Interviewer: The target is a WYL domain-containing protein from Fictibacillus, possibly just one domain of it, and the binder is an antibody Fv.

Target sequence: MNSLLARYVSEQNPFMIIYQSGGGQFTQRMVYPISFDKETLTAFCCLRRQIRTFKVSNILSVAKNTA

Starting heavy and light chains: VH: QVQLVESGGGVVRPGRSLRLSCAASGFTFSDYYMNWVRQAPGKGLEWVAYIFDDSSIKYYRDSVKGRFTISRDDSKNTLYLQMNSLRTEDTAVYYCARLLMLQLEPGGYLLLMDVWGLGTTVTVSS VL: DIVMTQSPLSLSVTPGEPASISCRSSQSLTDDQGKSNLDWYLQKPGHSPQLLIYLTSNRFSGVPDRFSGSGSGTEYTLKISRVEAEDVGVYYCMQLVQFLPTFGQGTKLEIK

Computed backbone of the complex, before any changes:
């Protein structure tokens, strides 16, 4: 996950994540990455229309946004 | 006093390059995201580019992508905009603006352009 | 891109009278919690822009309470309860719901 996220973040384009929230719910989110470290992704979340922090351990999958 | 001062504007022909600088003072520059916004003569405001505090992640408006490069040097408290292949439609006053991350809720933030610079004028004409 | 359309484009007001500026978006700015990331800026003559209102209705620090914002969906309004000479300038709405912001074309406020 970390090496894949680092690659997607380095491309500076939006991408899709499947994220498990603290309540256990899974959601699909389009995100514009802002910063990334091994524990946290900070990104603009299109679902919430705001910047959010995502715990990397709760990111279940990532996918490229295809044009 | 929190202050942003742009420089490096001028008059150039189409196809030439300019490098804009934005000097920051009165705050911890490395704690803030930054952006550029421009205003063509007699026109409204237009966002140009974002840069974030880890400086590797950048976003551009489509019309400048591939021609403009935003960068920052936190040791010098300075934001830059390298403008290559300038076109007449790039003629504008260029503002740098600080981006405040305002917390709305745990883990959720807004970006606000809370402090703007004085502006520097770029004129691209033949 | 979300297109922001302001009206009127120009407004002339007697000091002490109210003013109202409208901003319409090409698509809804309102999220599922009823929030709309719509900001207002003022650019005074010869100055750079300054933030007035964020998230539709919140006054930024130091902004007088005669300024108020409202709206939802595609329609937003900035009101000035009693216009003062220092309020002269161009007002811009801006959306930040798709990360890459777009501004309205501006509304010029003048004093009669």
């Amino acid at each position: 996950m970390n090496s894949l996220l680092a690659r997607y973040v380095s491309e500076q384009n939006p991408f899709m994540i499947i994220y498990q929230s603290g309540g256990g719910q899974f959601t699909q989110r389009m995100v514009y990455p802002i910063s990334f470290d091994k524990e946290t992704l900070t990104a603009f979340c299109c679902l919430r229309r705001q910047i959010r922090t995502f715990k990397v351990s709760n990111i279940l999958s990532v996918a490229k946004n295809t044009a | 006093q929190v202050q942003l001062v742009e420089s490096g504007g001028g008059v150039v022909r189409p196809g030439r390059s300019l490098r804009l600088s934005c000097a920051a003072s009165g705050f911890t520059f490395s704690d803030y995201y930054m952006n550029w916004v421009r205003q063509a003569p007699g026109k409204g405001l237009e966002w140009v580019a974002y840069i974030f505090d880890d400086s590797s992640i950048k976003y551009y408006r489509d019309s400048v992508k591939g021609r403009f490069t935003i960068s920052r040097d936190d040791s010098k408290n300075t934001l830059y905009l390298q403008m290559n292949s300038l076109r007449t439609e790039d003629t504008a006053v260029y503002y740098c603006a600080r981006l405040l991350m305002l917390q709305l809720e745990p883990g959720g933030y807004l970006l606000l352009m809370d402090v703007w610079g004085l502006g520097t004028t770029v004129t691209v004409s033949s | 891109d979300i297109v922001m359309t302001q009206s009127p484009l120009s407004l002339s007001v007697t000091p002490g009278e109210p003013a109202s500026i409208s901003c319409r978006s090409s698509q809804s700015l309102t999220d599922d919690q009823g929030k709309s990331n719509l900001d207002w800026y003022l650019q005074k003559p010869g100055h750079s822009p300054q933030l007035l209102i964020y998230l539709t209705s919140n006054r930024f620090s130091g902004v007088p309470d005669r300024f108020s914002g409202s709206g939802s969906g595609t329609e937003y309004t900035l009101k000035i309860s009693r216009v003062e000479a220092e309020d002269v300038g161009v007002y811009y709405c801006m959306q930040l719901v798709q990360f890459l912001p777009t501004f309205g074309q501006g509304t010029k406020l003048e004093i009669k």

Where does the antibody sit?

Designer: On a patch of strands and loops. Heavy CDR2 meets target Gln12 and Tyr32 to Ile34, while heavy CDR3 runs along target Ile51 to Thr53. The light chain covers target Tyr32, Phe44, Arg48 and Arg49. Numbering is sequential along each chain. All structures and outcomes are computed rather than measured, with effects drawn from comparing predicted interfaces.

Interviewer: Each trial builds on the best design so far, the reference. What do light Leu96Met and Phe99Leu do?

Designer: Together they are predicted to weaken binding. In light CDR3, Phe99 rests against target Tyr32, Ile34 and Phe44, while Leu96 grazes target Phe44 and Arg49. The variant has no reliable placement, so its contacts are unknown, and neither replacement can be singled out.

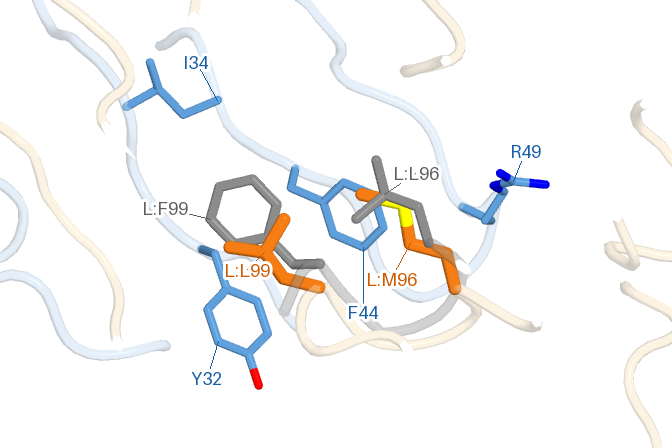
Light Leu96Met and Phe99Leu, with old side chains gray, new ones orange, and target Tyr32, Ile34, Phe44 and Arg49 blue. These views use one predicted model apiece and draw its polar contacts as dashes; the text counts only contacts that most of the models share.

Interviewer: What about light Asp32Ser?

Designer: Computed binding goes down sharply. This CDR1 aspartate forms a salt bridge with target Arg48, and with serine the binding arrangement becomes uncertain. A short, neutral side chain probably cannot replace that charge pairing.

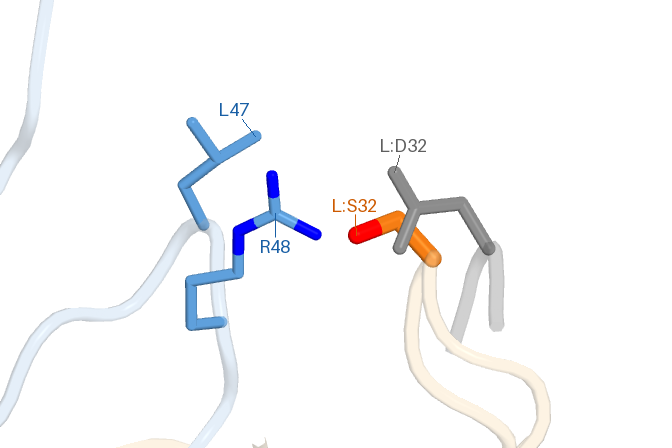
Light Asp32Ser, overlaid on the reference pose, beside target Leu47 and Arg48.

Interviewer: And heavy Tyr59Phe with heavy Glu105Leu?

Designer: They are predicted to destabilize the complex greatly. Heavy Tyr59, in CDR2, lies against target Tyr32 and Pro33 and hydrogen-bonds to the latter's backbone. Heavy Glu105, in CDR3, forms a salt bridge with target Arg52. Phenylalanine lacks the hydroxyl and leucine the charge, so either loss could explain why no dependable pose emerges.

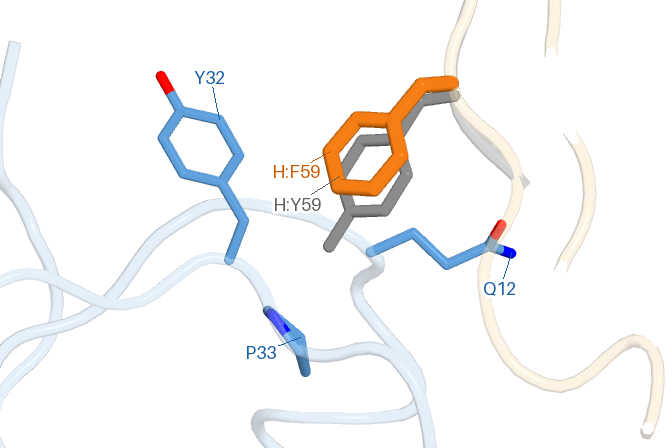
Heavy Tyr59Phe, overlaid on the reference pose, near target Gln12, Tyr32 and Pro33.

Interviewer: How do heavy Lys58His, heavy Tyr59Ala and light Phe99Leu fare?

Designer: They are expected to hurt badly. Heavy Lys58 bonds to target Gln12 through its backbone, which histidine could in principle preserve. The other replacements remove aromatic rings beside target Tyr32, a plausible cost, though the variant cannot be placed well enough to tell.

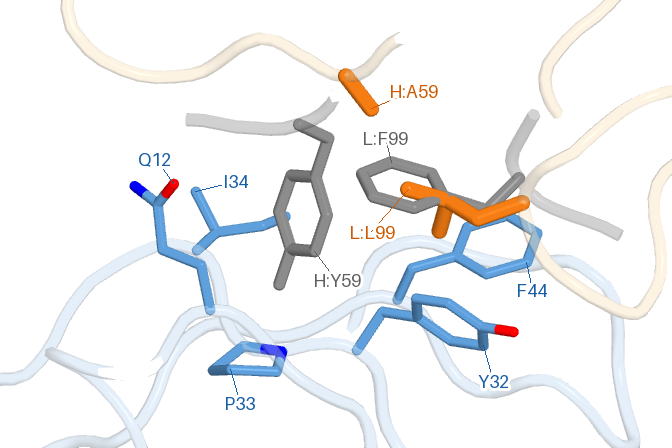
Heavy Tyr59Ala and light Phe99Leu with target Gln12, Tyr32, Pro33, Ile34 and Phe44.

Interviewer: What of heavy Asp54Glu, heavy Ser56Thr and light Phe99Leu?

Designer: This combination is predicted to strengthen binding and becomes the reference. In heavy CDR2, Asp54 skims target Ile34 and Ser35, whereas Glu54 makes no lasting contact. Heavy Thr56 keeps the backbone hydrogen bond to target Gln12. Light Leu99 gives up target Ile34 but holds Tyr32 and Phe44, and light Gln98 now meets target Tyr32. Leucine is evidently acceptable here, but no single replacement earns the credit.

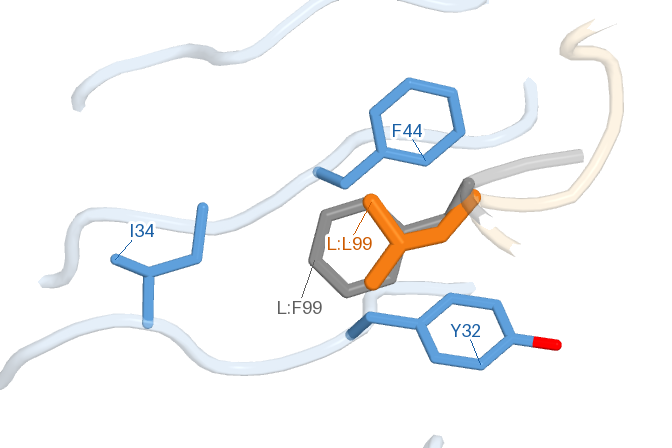
Light Phe99Leu beside target Tyr32, Ile34 and Phe44.

Interviewer: What happens with heavy Asp53Pro, heavy Leu111Gln and light Asp32Glu?

Designer: They are predicted to diminish binding severely. Heavy Asp53 has no stable target contact, but proline could distort CDR2. Heavy Leu111 offers target Ile51 a hydrophobic partner, a role less suited to glutamine. Light Asp32, which in this reference leans on target Leu47, grows longer. Without a trustworthy pose, all remain possible causes.

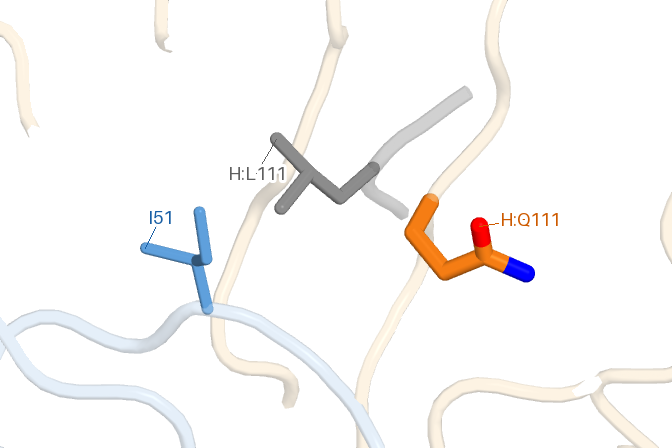
Heavy Leu111Gln, overlaid on the reference pose, next to target Ile51.

Interviewer: And heavy Thr56Val?

Designer: Computed binding is essentially unchanged, so the reference keeps threonine. The bond to target Gln12 uses the binder's backbone and survives, although heavy Tyr33 loses its packing against target Ile51. The threonine hydroxyl appears dispensable.

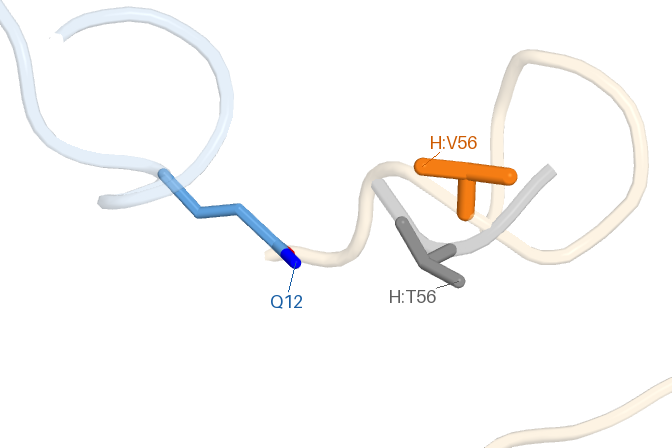
Heavy Thr56Val beside target Gln12.

Interviewer: How about heavy Gly107Leu with light Leu96Phe?

Designer: The pair is predicted to weaken binding greatly. Heavy Gly107 bonds backbone to backbone with target Thr53, whereas leucine only brushes that strand. Light Phe96 retains target Phe44 and adds Arg49. Heavy Leu110 and Leu111 also gain contacts with target Arg49, but light Leu29, Asp31 and Asn37 lose theirs. Glycine may permit a close backbone approach that leucine prevents, though the rearrangement around the arginine could matter too.

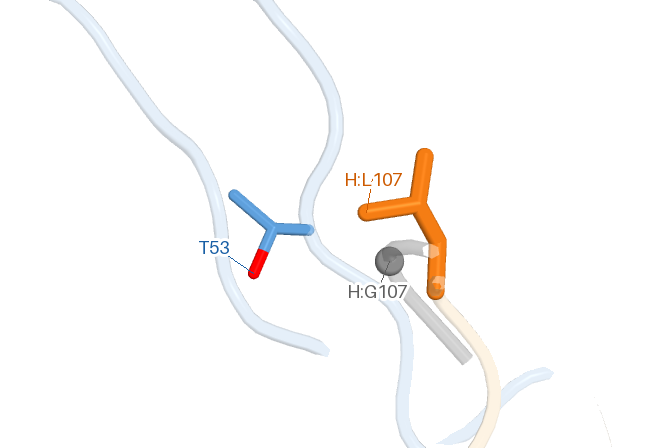
Heavy Gly107Leu beside target Thr53.

Interviewer: What do heavy Tyr59Met, heavy Gly108Asp and light Asp32Phe give?

Designer: Computed binding goes down steeply. Methionine cannot reproduce the tyrosine's hydrogen bond to target Pro33. Aspartate adds bulk and charge where heavy Gly108 skirts target Gln50 to Arg52, and phenylalanine replaces a small acid beside target Leu47. The pose is unresolved, and these effects cannot be separated.

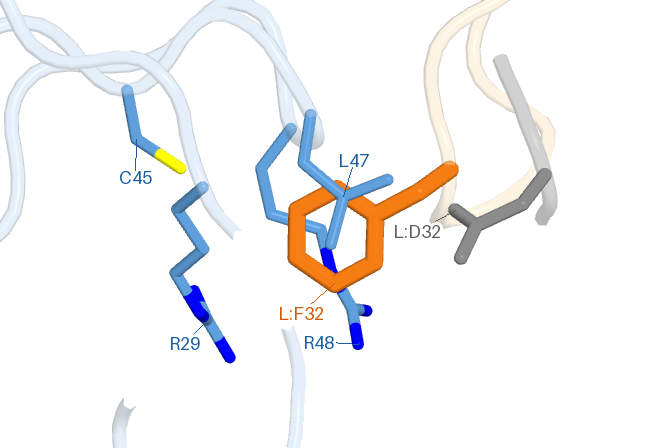
Light Asp32Phe, overlaid on the reference pose, with target Arg29, Cys45, Leu47 and Arg48.

Interviewer: And light Leu29Glu?

Designer: It is expected neither to help nor to hurt, and is not carried forward. This CDR1 position loses its backbone hydrogen bond to target Arg49, but light Ser28 supplies one instead. Target Arg48 gains a salt bridge with heavy Glu105 and packing from light Asp31. The exchanges seem to cancel.

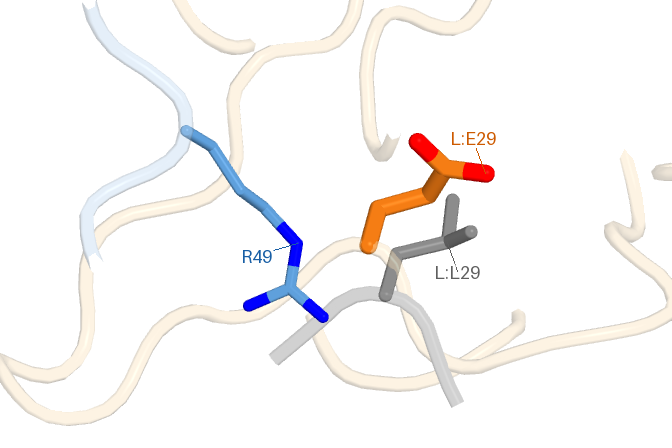
Light Leu29Glu near target Arg49.

Interviewer: What about heavy Ile57Ser and Leu104Ile?

Designer: They are predicted to boost binding, and both enter the reference. Heavy Ile57 lies against target Gln12, Pro33 and Ile34. Serine covers less surface, but stays against target Ile34 and adds a hydrogen bond to its backbone. In heavy CDR3, position 104 contacts target Gln50 either way. The new bond is an attractive explanation, although this trial does not isolate it.

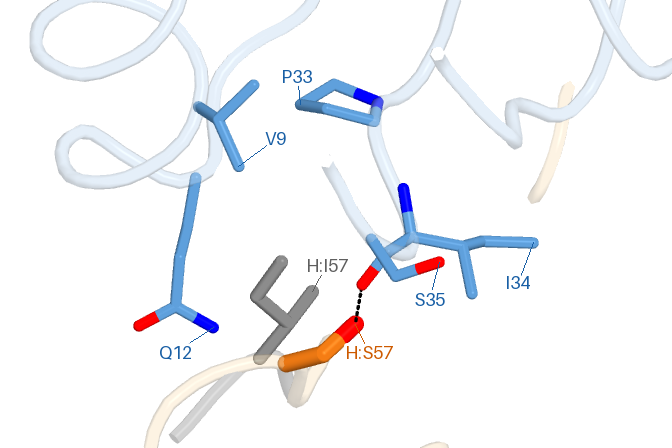
Heavy Ile57Ser with target Val9, Gln12, Pro33, Ile34 and Ser35.

Interviewer: What does heavy Tyr59Leu do?

Designer: It is predicted to destabilize the complex substantially. Tyrosine fits against target Gln12, Tyr32 and Pro33 and bonds to the proline's backbone. Leucine loses that bond and scarcely reaches target Gln12 and Tyr32. As a lone replacement, it suggests that hydrophobicity is insufficient here, without separating the ring's contribution from the hydroxyl's.

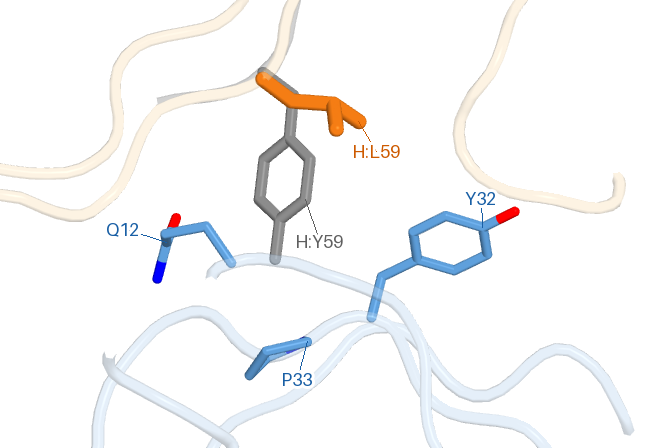
Heavy Tyr59Leu beside target Gln12, Tyr32 and Pro33.

Interviewer: And light Asn37Tyr?

Designer: That is expected to hurt a great deal. The CDR1 asparagine touches target Arg49 and hydrogen-bonds to its backbone. Tyrosine bonds instead to the backbone of target Arg48 and to Gln50, while packing against Arg49 and Gln50. Heavy Glu105 gains a salt bridge to target Arg48, but positively charged light Lys35 also approaches that arginine. Light Asp31 loses target Arg49, and light Gln98 loses target Tyr32. Repulsion and displaced neighbours may outweigh the new contacts.

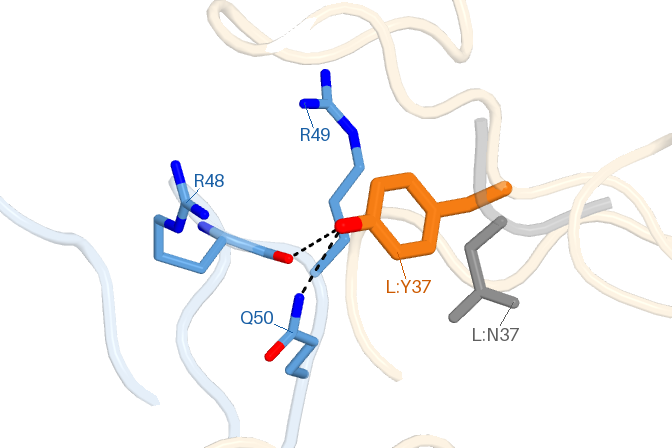
Light Asn37Tyr with target Arg48, Arg49 and Gln50.

Interviewer: How does heavy Met101Gln fare?

Designer: Computed binding goes up, making this the reference. The CDR3 methionine sits against target Ile51, while glutamine hardly reaches it. The contacts do not explain the gain.

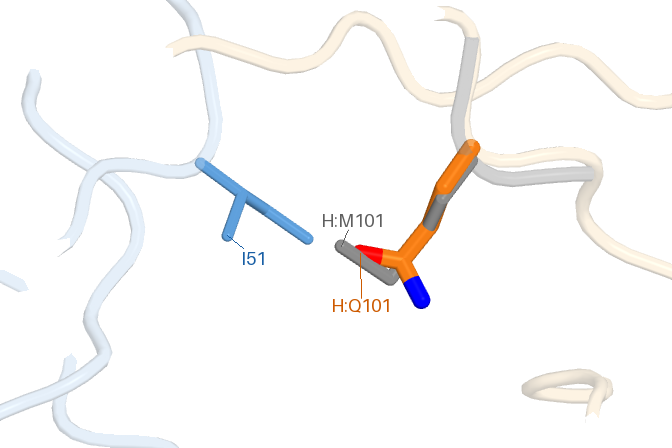
Heavy Met101Gln near target Ile51.

Interviewer: What about heavy Lys58Ala, Tyr59Ile and Glu105Asp?

Designer: Together they are predicted to diminish binding sharply. Alanine could retain the backbone bond to target Gln12, but isoleucine cannot supply tyrosine's bond to target Pro33. Heavy Glu105 reaches target Gln50 and Arg52, and aspartate, despite its matching charge, may fall short. No convincing pose is available to distinguish these possibilities.

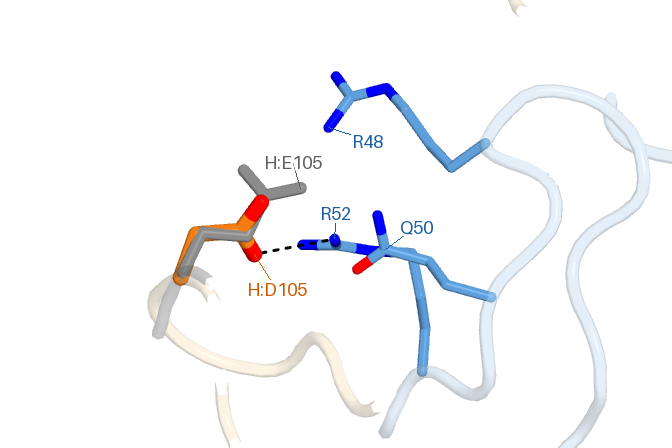
Heavy Glu105Asp with target Arg48, Gln50 and Arg52.

Interviewer: And heavy Ser57Thr?

Designer: It is predicted to weaken binding, so serine stays. Threonine preserves both the packing against target Ile34 and the bond to its backbone. Heavy Tyr33 even gains contact with that isoleucine, and heavy Thr56 a backbone bond to target Gln12. The extra methyl may fit awkwardly, but the contacts reveal no cause.

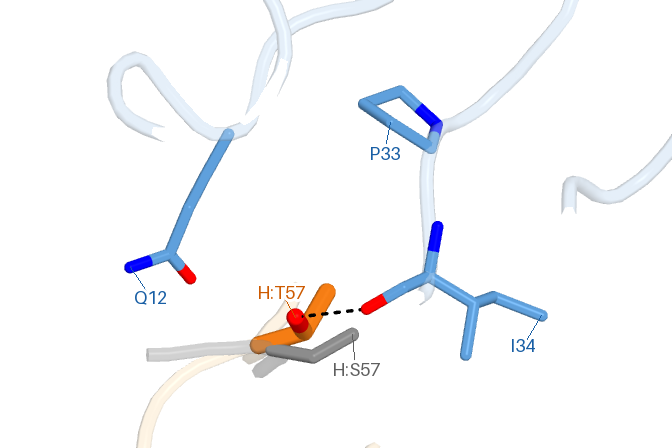
Heavy Ser57Thr beside target Gln12, Pro33 and Ile34.

Interviewer: Which design comes out best overall?

Designer: The one carrying heavy Asp54Glu, Ser56Thr, Ile57Ser, Met101Gln and Leu104Ile, plus light Phe99Leu. Its computed binding is far above that of the starting design, and its interface is predicted with confidence.

Its sequences are: VH: QVQLVESGGGVVRPGRSLRLSCAASGFTFSDYYMNWVRQAPGKGLEWVAYIFDESTSKYYRDSVKGRFTISRDDSKNTLYLQMNSLRTEDTAVYYCARLLQLQIEPGGYLLLMDVWGLGTTVTVSS VL: DIVMTQSPLSLSVTPGEPASISCRSSQSLTDDQGKSNLDWYLQKPGHSPQLLIYLTSNRFSGVPDRFSGSGSGTEYTLKISRVEAEDVGVYYCMQLVQLLPTFGQGTKLEIK

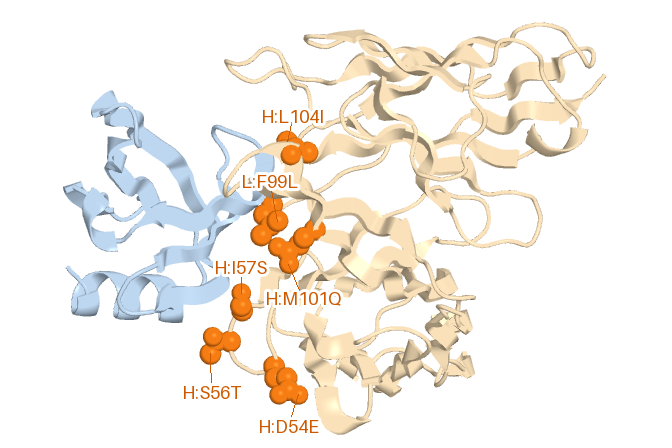
The whole final complex, with the target pale blue, the binder pale orange and side chains that differ from the start as orange spheres.

Interviewer: So what does this target want from a binder?

Designer: The predictions most clearly favor tyrosine at heavy 59, against target Tyr32 and the Pro33 backbone; aspartate at light 32, near target Leu47 and Arg48; and a compact asparagine at light 37, bonding to the backbone of target Arg49. They also prefer serine over threonine at heavy 57, beside target Ile34, and glutamine over methionine at heavy 101.

With less certainty, since the evidence comes from combined replacements, they favor heavy Glu105 for target Arg52, heavy Gly107 for backbone pairing with target Thr53, and leucines at heavy 111 and light 96 and 99 to cover target Ile51, Phe44 and Tyr32. Heavy 56 and light 29, which make their hydrogen bonds through the backbone, show some freedom. The favored designs avoid replacing the heavy 59 tyrosine, removing the acids that face the target's arginines, and adding bulk at light 37 or, more tentatively, heavy 107.